Engineer: The target is a cyclophilin-like fold protein from Mammaliicoccus sciuri: MNKIKVDIDSIRCNLNIIESDTTKKLIDHLPLTMTMEDLNKNEKYYFFNLTLPIHSKKVKKIKKGDVMLYGDNCLVIFYKDFETNYAYTPIGKLENFNDFAILEEKSSITVSFEKYE

The starting design is an 82-residue minibinder: ESRYARRFREQLAGLSPEQLKAAVERLKQLAEQGRQNSGIPALYNQLEFLYDHYSLAVEDPELSGEVARKIEAILDEIEAAQ

Here is the predicted structure of the unmutated complex.
Amino acid sequence: MNKIKVDIDSIRCNLNIIESDTTKKLIDHLPLTMTMEDLNKNEKYYFFNLTLPIHSKKVKKIKKGDVMLYGDNCLVIFYKDFETNYAYTPIGKLENFNDFAILEEKSSITVSFEKYE
Amino acid sequence: ESRYARRFREQLAGLSPEQLKAAVERLKQLAEQGRQNSGIPALYNQLEFLYDHYSLAVEDPELSGEVARKIEAILDEIEAAQ
Repeated sequence: MNKIKVDIDSIRCNLNIIESDTTKKLIDHLPLTMTMEDLNKNEKYYFFNLTLPIHSKKVKKIKKGDVMLYGDNCLVIFYKDFETNYAYTPIGKLENFNDFAILEEKSSITVSFEKYE
Repeated sequence: ESRYARRFREQLAGLSPEQLKAAVERLKQLAEQGRQNSGIPALYNQLEFLYDHYSLAVEDPELSGEVARKIEAILDEIEAAQ
């Protein structure tokens, strides 16, 4: 099981990676630093300059901390629970991050992904 | 503002939530078509993403208004790239 280091506005946590060709390509391009924008007061998104393999499926129930790919180049971090009919490629889930309420207050955040040694 | 952003706003004026969902779904289909032969597929991917999220927000005018402003900005970029 793959785990990577995450900083969200300097708060350190982890991302538990769902192993796939999508996430293998993402990991091969680390480290990444992303300025992520807010959408719908329930998620942050970022469009990569690279494309990732798509394995979209309807998730139905989003849980806060879920990290998904929309299309082939849009990373999404969800910070609220809700239901959706849209399809995403699963990327992973945040671990050891509890400051979800603060994310709603910010229009953008800085997120970095790094490998462990 | 661009003609694309103004047209987007005008098309949606006065529509019910159900009508807004239908209109935006048609707009997403047009964006998918525009992406196929465009020199700017990344902007069309952003537009499609925002149309999906507009559809999720139609029952909340404050949230859908925020998404609409992001859509208008992307439409400005698409028009400027042509």

What does the site look like?

Analyst: The target's strands carry L39, Y45, F47, Y70 and V76, along with E37 and N73, and its loops add residues such as N40, K41, T84 and Y86. The starting binder cannot be placed reliably on the target. All structures and effects here come from a prediction model, and real binding may differ.

Engineer: What does H53→N/L56→Q do in the binder's helix 3?

Analyst: Predicted affinity increases, and this variant becomes the baseline. N53 rests against target L39 and hydrogen-bonds to target N40, including through the backbone, while Q56 lies against target Y86. The amides seem suited to these polar loop residues, though neither mutation can be credited alone.

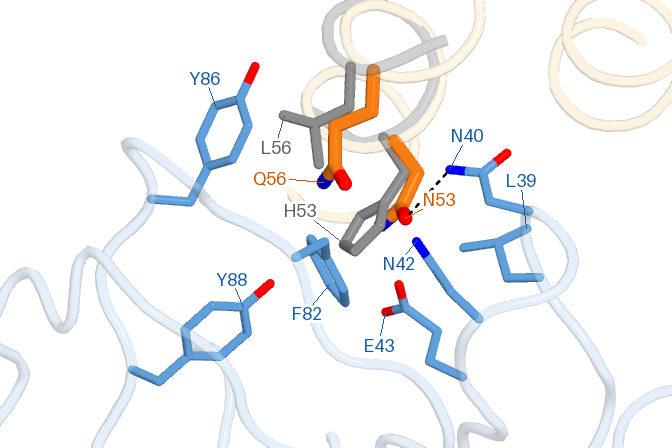
H53→N/L56→Q near target L39, N40 and Y86, with old side chains gray, new ones orange and target residues blue. Throughout, dashed lines are the polar contacts of just the one model drawn; the text goes by what most predictions agree on, which may be fewer bonds.

Engineer: And L12→M, in helix 1?

Analyst: It is predicted to bind better and is kept. Neither residue has a consistent target contact, but binder S55 and Q56 gain hydrogen bonds to target Y86 and T84, respectively, suggesting an indirect effect.

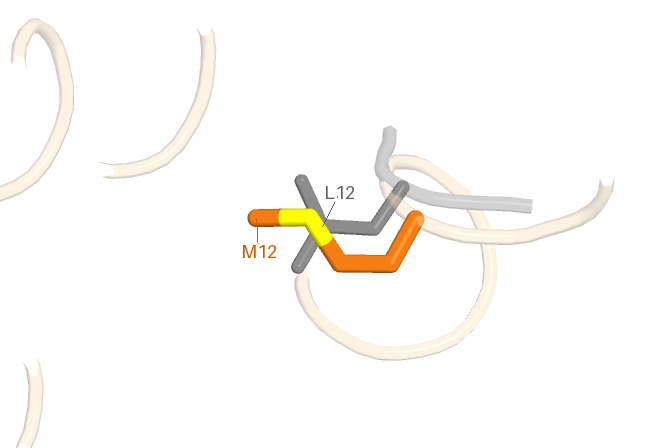
L12→M, with no target residue close enough to draw.

Engineer: What about D52→V, in helix 3?

Analyst: Predicted binding is sharply reduced, so D52 stays. Both residues sit against target Y70 and Y86, but valine cannot keep the hydrogen bond to Y70, which may matter in this baseline.

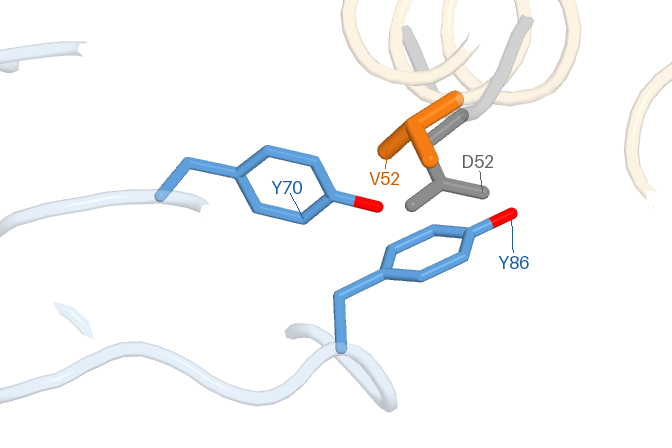
D52→V beside target Y70 and Y86.

Engineer: How does A42→S fare, in the same helix?

Analyst: It is predicted to stabilize the complex and carries forward. Alanine only grazes target N73, whereas serine adds a hydroxyl and hydrogen-bonds to it, the likely source of the gain.

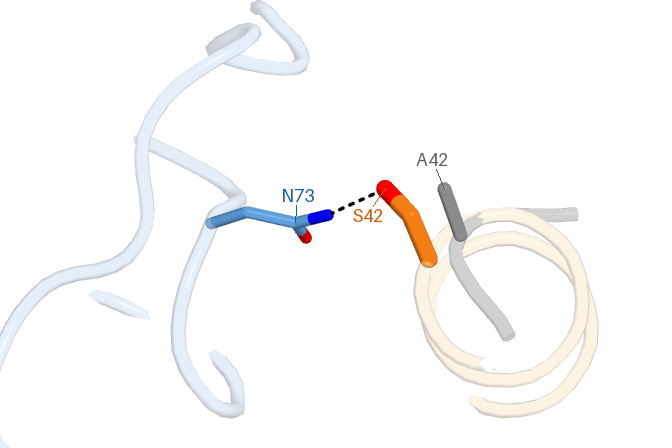
A42→S beside target N73.

Engineer: And G39→N, in a binder loop?

Analyst: Predicted affinity decreases greatly, and glycine stays. Neither residue engages the target consistently, so contacts don't explain this. The loop may need a backbone shape that glycine adopts more easily.

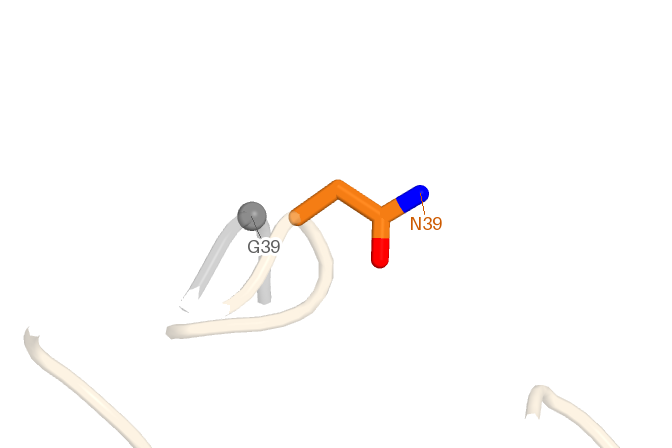
G39→N, with no target residue within drawing range.

Engineer: What does D52→V do with S42 in place?

Analyst: It is predicted to bind far worse and is dropped. Valine still meets both target tyrosines, but target Y70 loses its hydrogen bond to position 52 and a backbone hydrogen bond with binder E48.

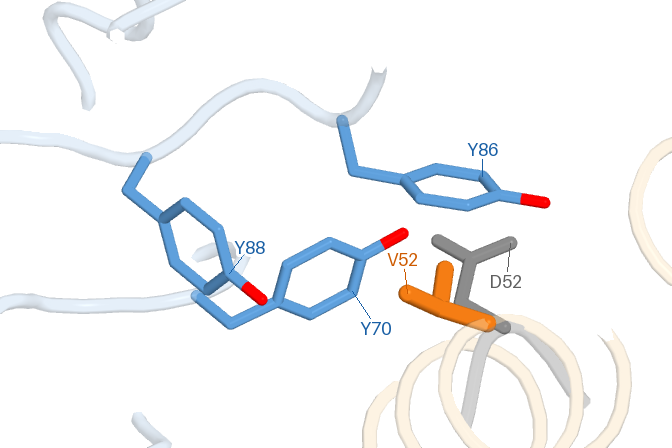
D52→V among target Y70, Y86 and Y88.

Engineer: What about L63→A, in helix 4?

Analyst: This is predicted to destabilize the complex considerably, so leucine remains. It lies against target N40 and K41, while alanine only brushes N40 and is probably too short to cover that loop.

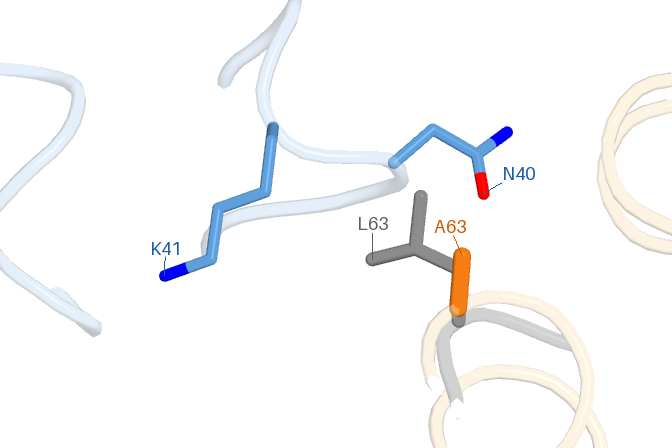
L63→A beside target N40 and K41.

Engineer: And D52→L?

Analyst: Predicted affinity decreases steeply, and the baseline stands. Aspartate's contacts with target Y70 and Y86 give way to a binder with no reliable placement. Losing the hydrogen bond while adding bulk may be too much here.

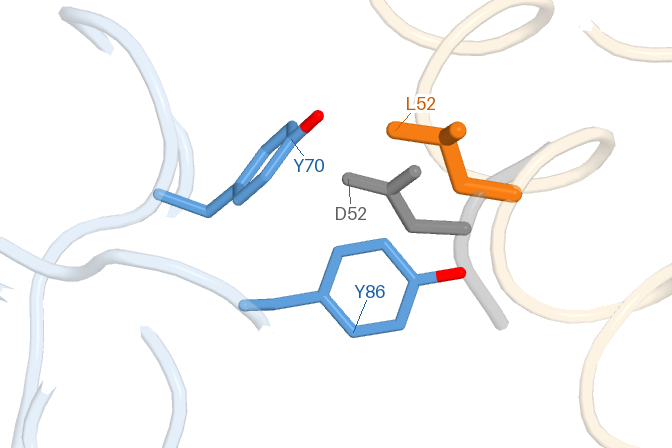
D52→L beside target Y70 and Y86.

Engineer: How about S55→V, in helix 3?

Analyst: Predicted binding is reduced, so it is set aside. Either residue only skims target Y86. The cost may lie elsewhere, as binder E48 loses its backbone hydrogen bond with target Y70 and binder L50 its packing against target L39.

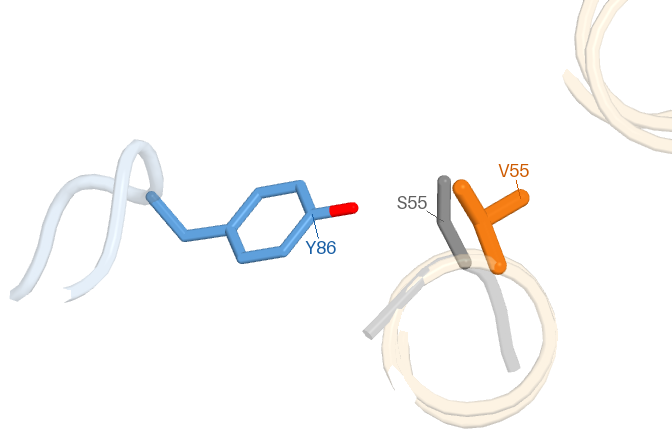
S55→V beside target Y86.

Engineer: What happens with K70→L, in helix 4?

Analyst: The variant is predicted to bind much worse and is discarded. Lysine lies along target L39 and Y45 and hydrogen-bonds to Y45. Leucine lacks that reach and polar tip, which may be why the binding mode becomes uncertain.

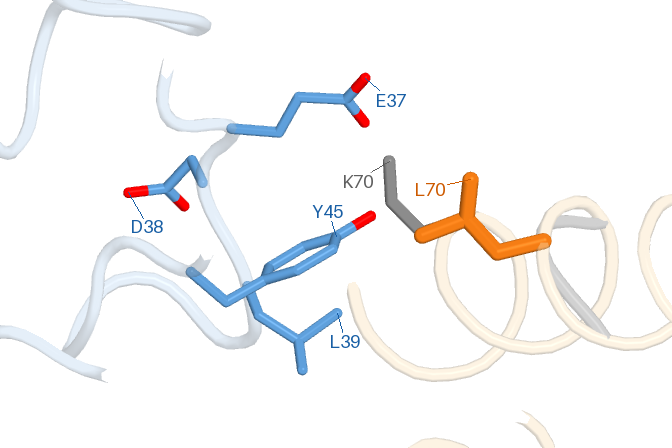
K70→L laid onto the earlier design's pose, near target E37, D38, L39 and Y45.

Engineer: And N45→E, in the binder's helix 3?

Analyst: Predicted affinity decreases markedly, so N45 stays. Asparagine hydrogen-bonds to target N73, while the glutamate variant has no dependable placement. Glutamate is longer, charged and unable to donate a side-chain hydrogen bond, and any of these could matter.

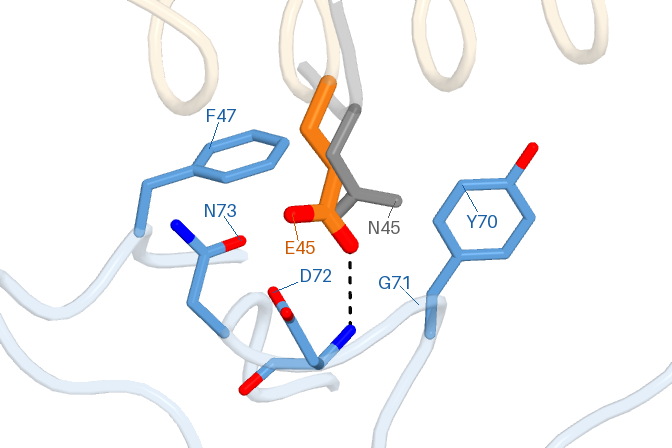
N45→E near target F47, Y70, G71, D72 and N73.

Engineer: What about E48→F/L63→H, across helices 3 and 4?

Analyst: The pair is predicted to destabilize the complex severely, and neither is kept. F48 only grazes target Y70, without E48's backbone hydrogen bond, while H63 still covers target N40 and K41. Binder N45, N53 and K70 each lose a hydrogen bond, and binder E66 comes near the like-charged target D38. The blame cannot be assigned to one mutation.

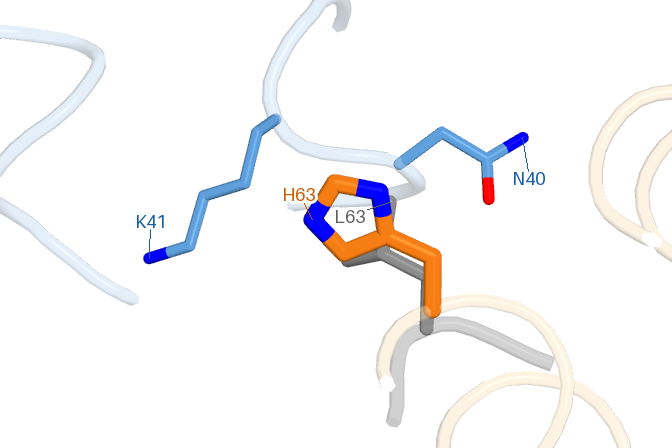
L63→H beside target N40 and K41.

Engineer: And S55→I?

Analyst: Predicted binding is improved, giving a new baseline. Isoleucine, like serine, makes only glancing contact with target Y86. Binder L50 gains packing against target F47, though binder E48 loses its backbone hydrogen bond with target Y70. The helix may settle differently, but the direct contacts don't explain why isoleucine helps where valine hurts.

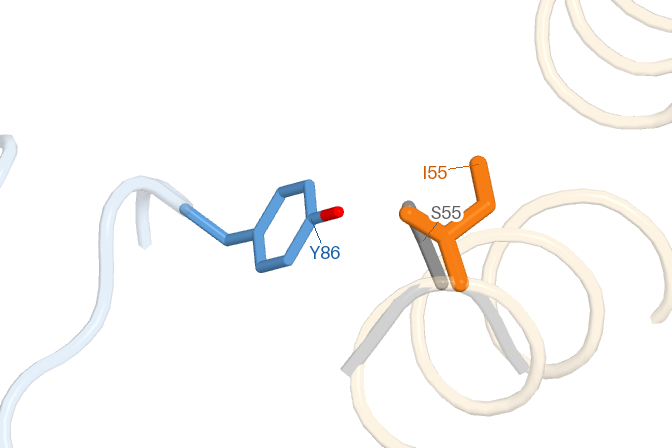
S55→I beside target Y86.

Engineer: What does D52→V do with I55 in place?

Analyst: Predicted affinity increases, and V52 joins the baseline. It again gives up the hydrogen bond to target Y70 while resting on Y70 and Y86, but now binder E25 and Q56 gain hydrogen bonds to target Y86 and T84, respectively. Only I55 distinguishes this from the previous D52→V variant, so it appears to make the trade worthwhile.

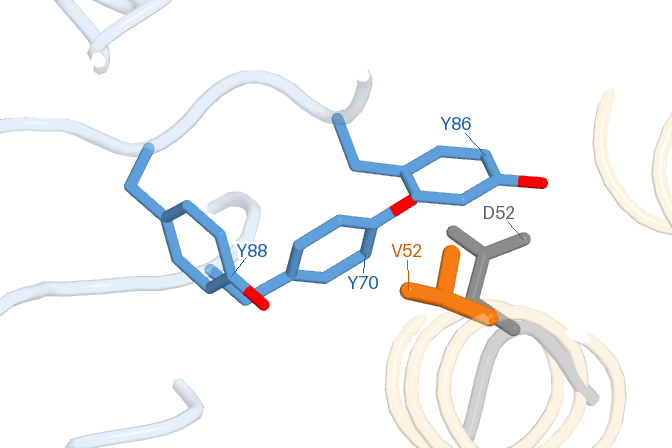
D52→V with target Y70, Y86 and Y88.

Engineer: How does E48→R fare?

Analyst: It is predicted to bind far worse, so E48 remains. Both residues have only marginal contact with target Y70, which leaves the result unexplained, although the charge reversal could contribute.

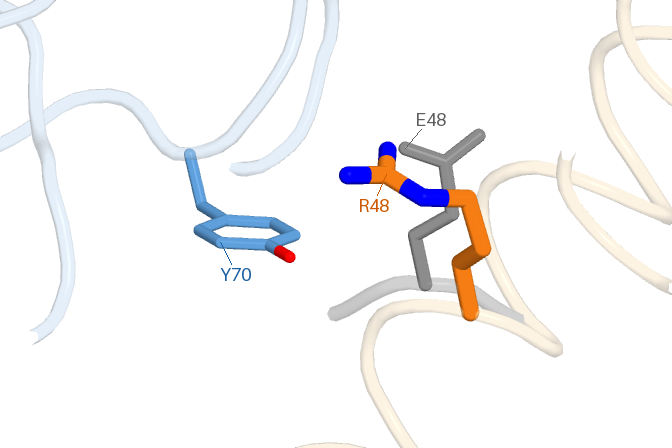
E48→R beside target Y70.

Engineer: And A57→K, in helix 3?

Analyst: Predicted binding is greatly reduced, and alanine stays. Lysine presses against target N40, which alanine only brushes, but binder E25, N45 and N53 each lose a hydrogen bond, to target Y86, Y70 and N40, respectively. The larger side chain may push the binder out of position.

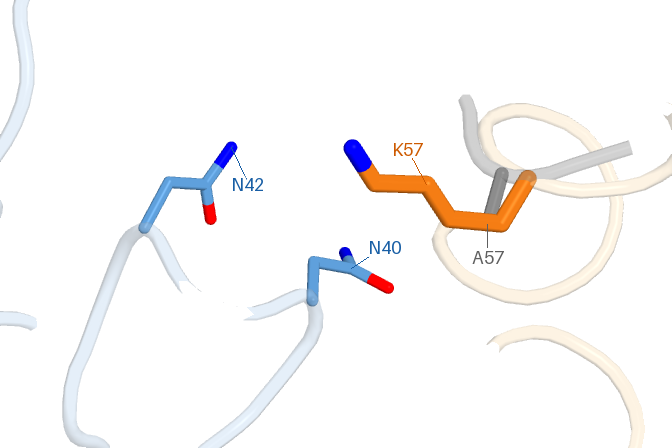
A57→K beside target N40 and N42.

Engineer: What about K70→F?

Analyst: Predicted affinity decreases sharply, so lysine is retained. In this baseline it forms a salt bridge with target E37, besides its contacts with target L39 and Y45. With phenylalanine no clear binding mode emerges, suggesting that hydrophobic bulk cannot replace the charged tip.

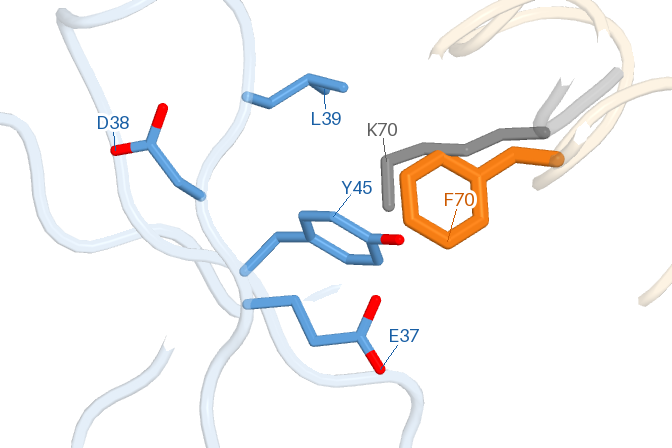
K70→F laid onto the earlier design's pose, near target E37, D38, L39 and Y45.

Engineer: And I55→G?

Analyst: It is predicted to destabilize the complex substantially and is rejected. The light contact with target Y86 fades. Binder E25 and N45 lose hydrogen bonds to target Y86 and the Y70 backbone, and binder L50 loses packing against target L39. Glycine's flexibility may loosen helix 3.

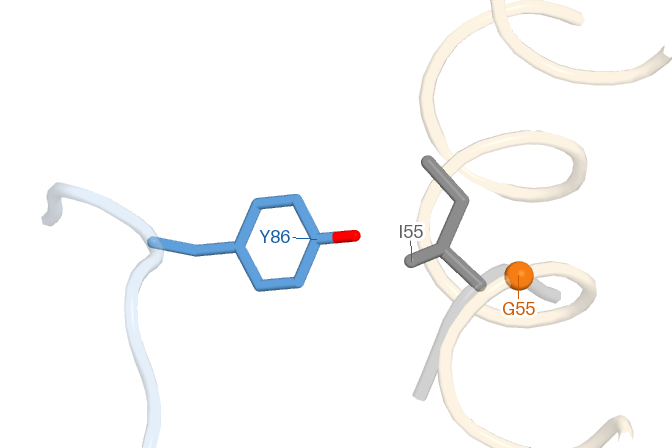
I55→G beside target Y86.

Engineer: Which design comes out best overall?

Analyst: The one carrying L12→M/A42→S/D52→V/H53→N/S55→I/L56→Q, which is predicted to bind far better than the start and has a confidently modelled interface: ESRYARRFREQMAGLSPEQLKAAVERLKQLAEQGRQNSGIPSLYNQLEFLYVNYIQAVEDPELSGEVARKIEAILDEIEAAQ

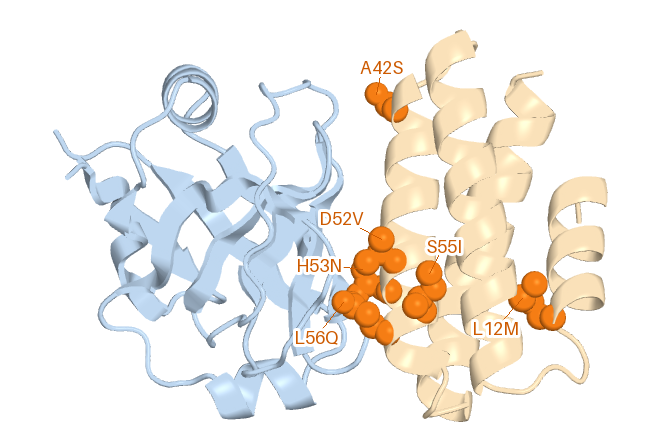
The whole final complex, with the target pale blue, the binder pale orange and side chains that differ from the start as orange spheres.

Engineer: So what does this target want from a binder?

Analyst: The predictions favor a hydrophobic center on helix 3, flanked by hydrogen bonds. Binder F49, never mutated here, nestles among target L39, Y45, F47, Y70, C74 and V76, with binder Q46 and L50 adding packing. Neutral polar side chains suit the flanks: binder S42 and N45 for target N73, binder N53 for target N40, and binder Q56 for target T84. From helix 2, E25 and K28 meet target Y86.

On helix 4, they favor leucine at 63 to cover target N40 and K41, and lysine at 70 to lie along target L39 and Y45 and pair with E37. Valine at binder position 52 is favored only alongside isoleucine at 55, so a mutation's value can depend on its neighbors. Away from direct contact, binder M12 and G39 are preferred.

In the binder, the predictions argue against hydrophobic replacements for K70, alanine at 63, glutamate at 45, arginine at 48, lysine at 57, and glycine or valine at 55.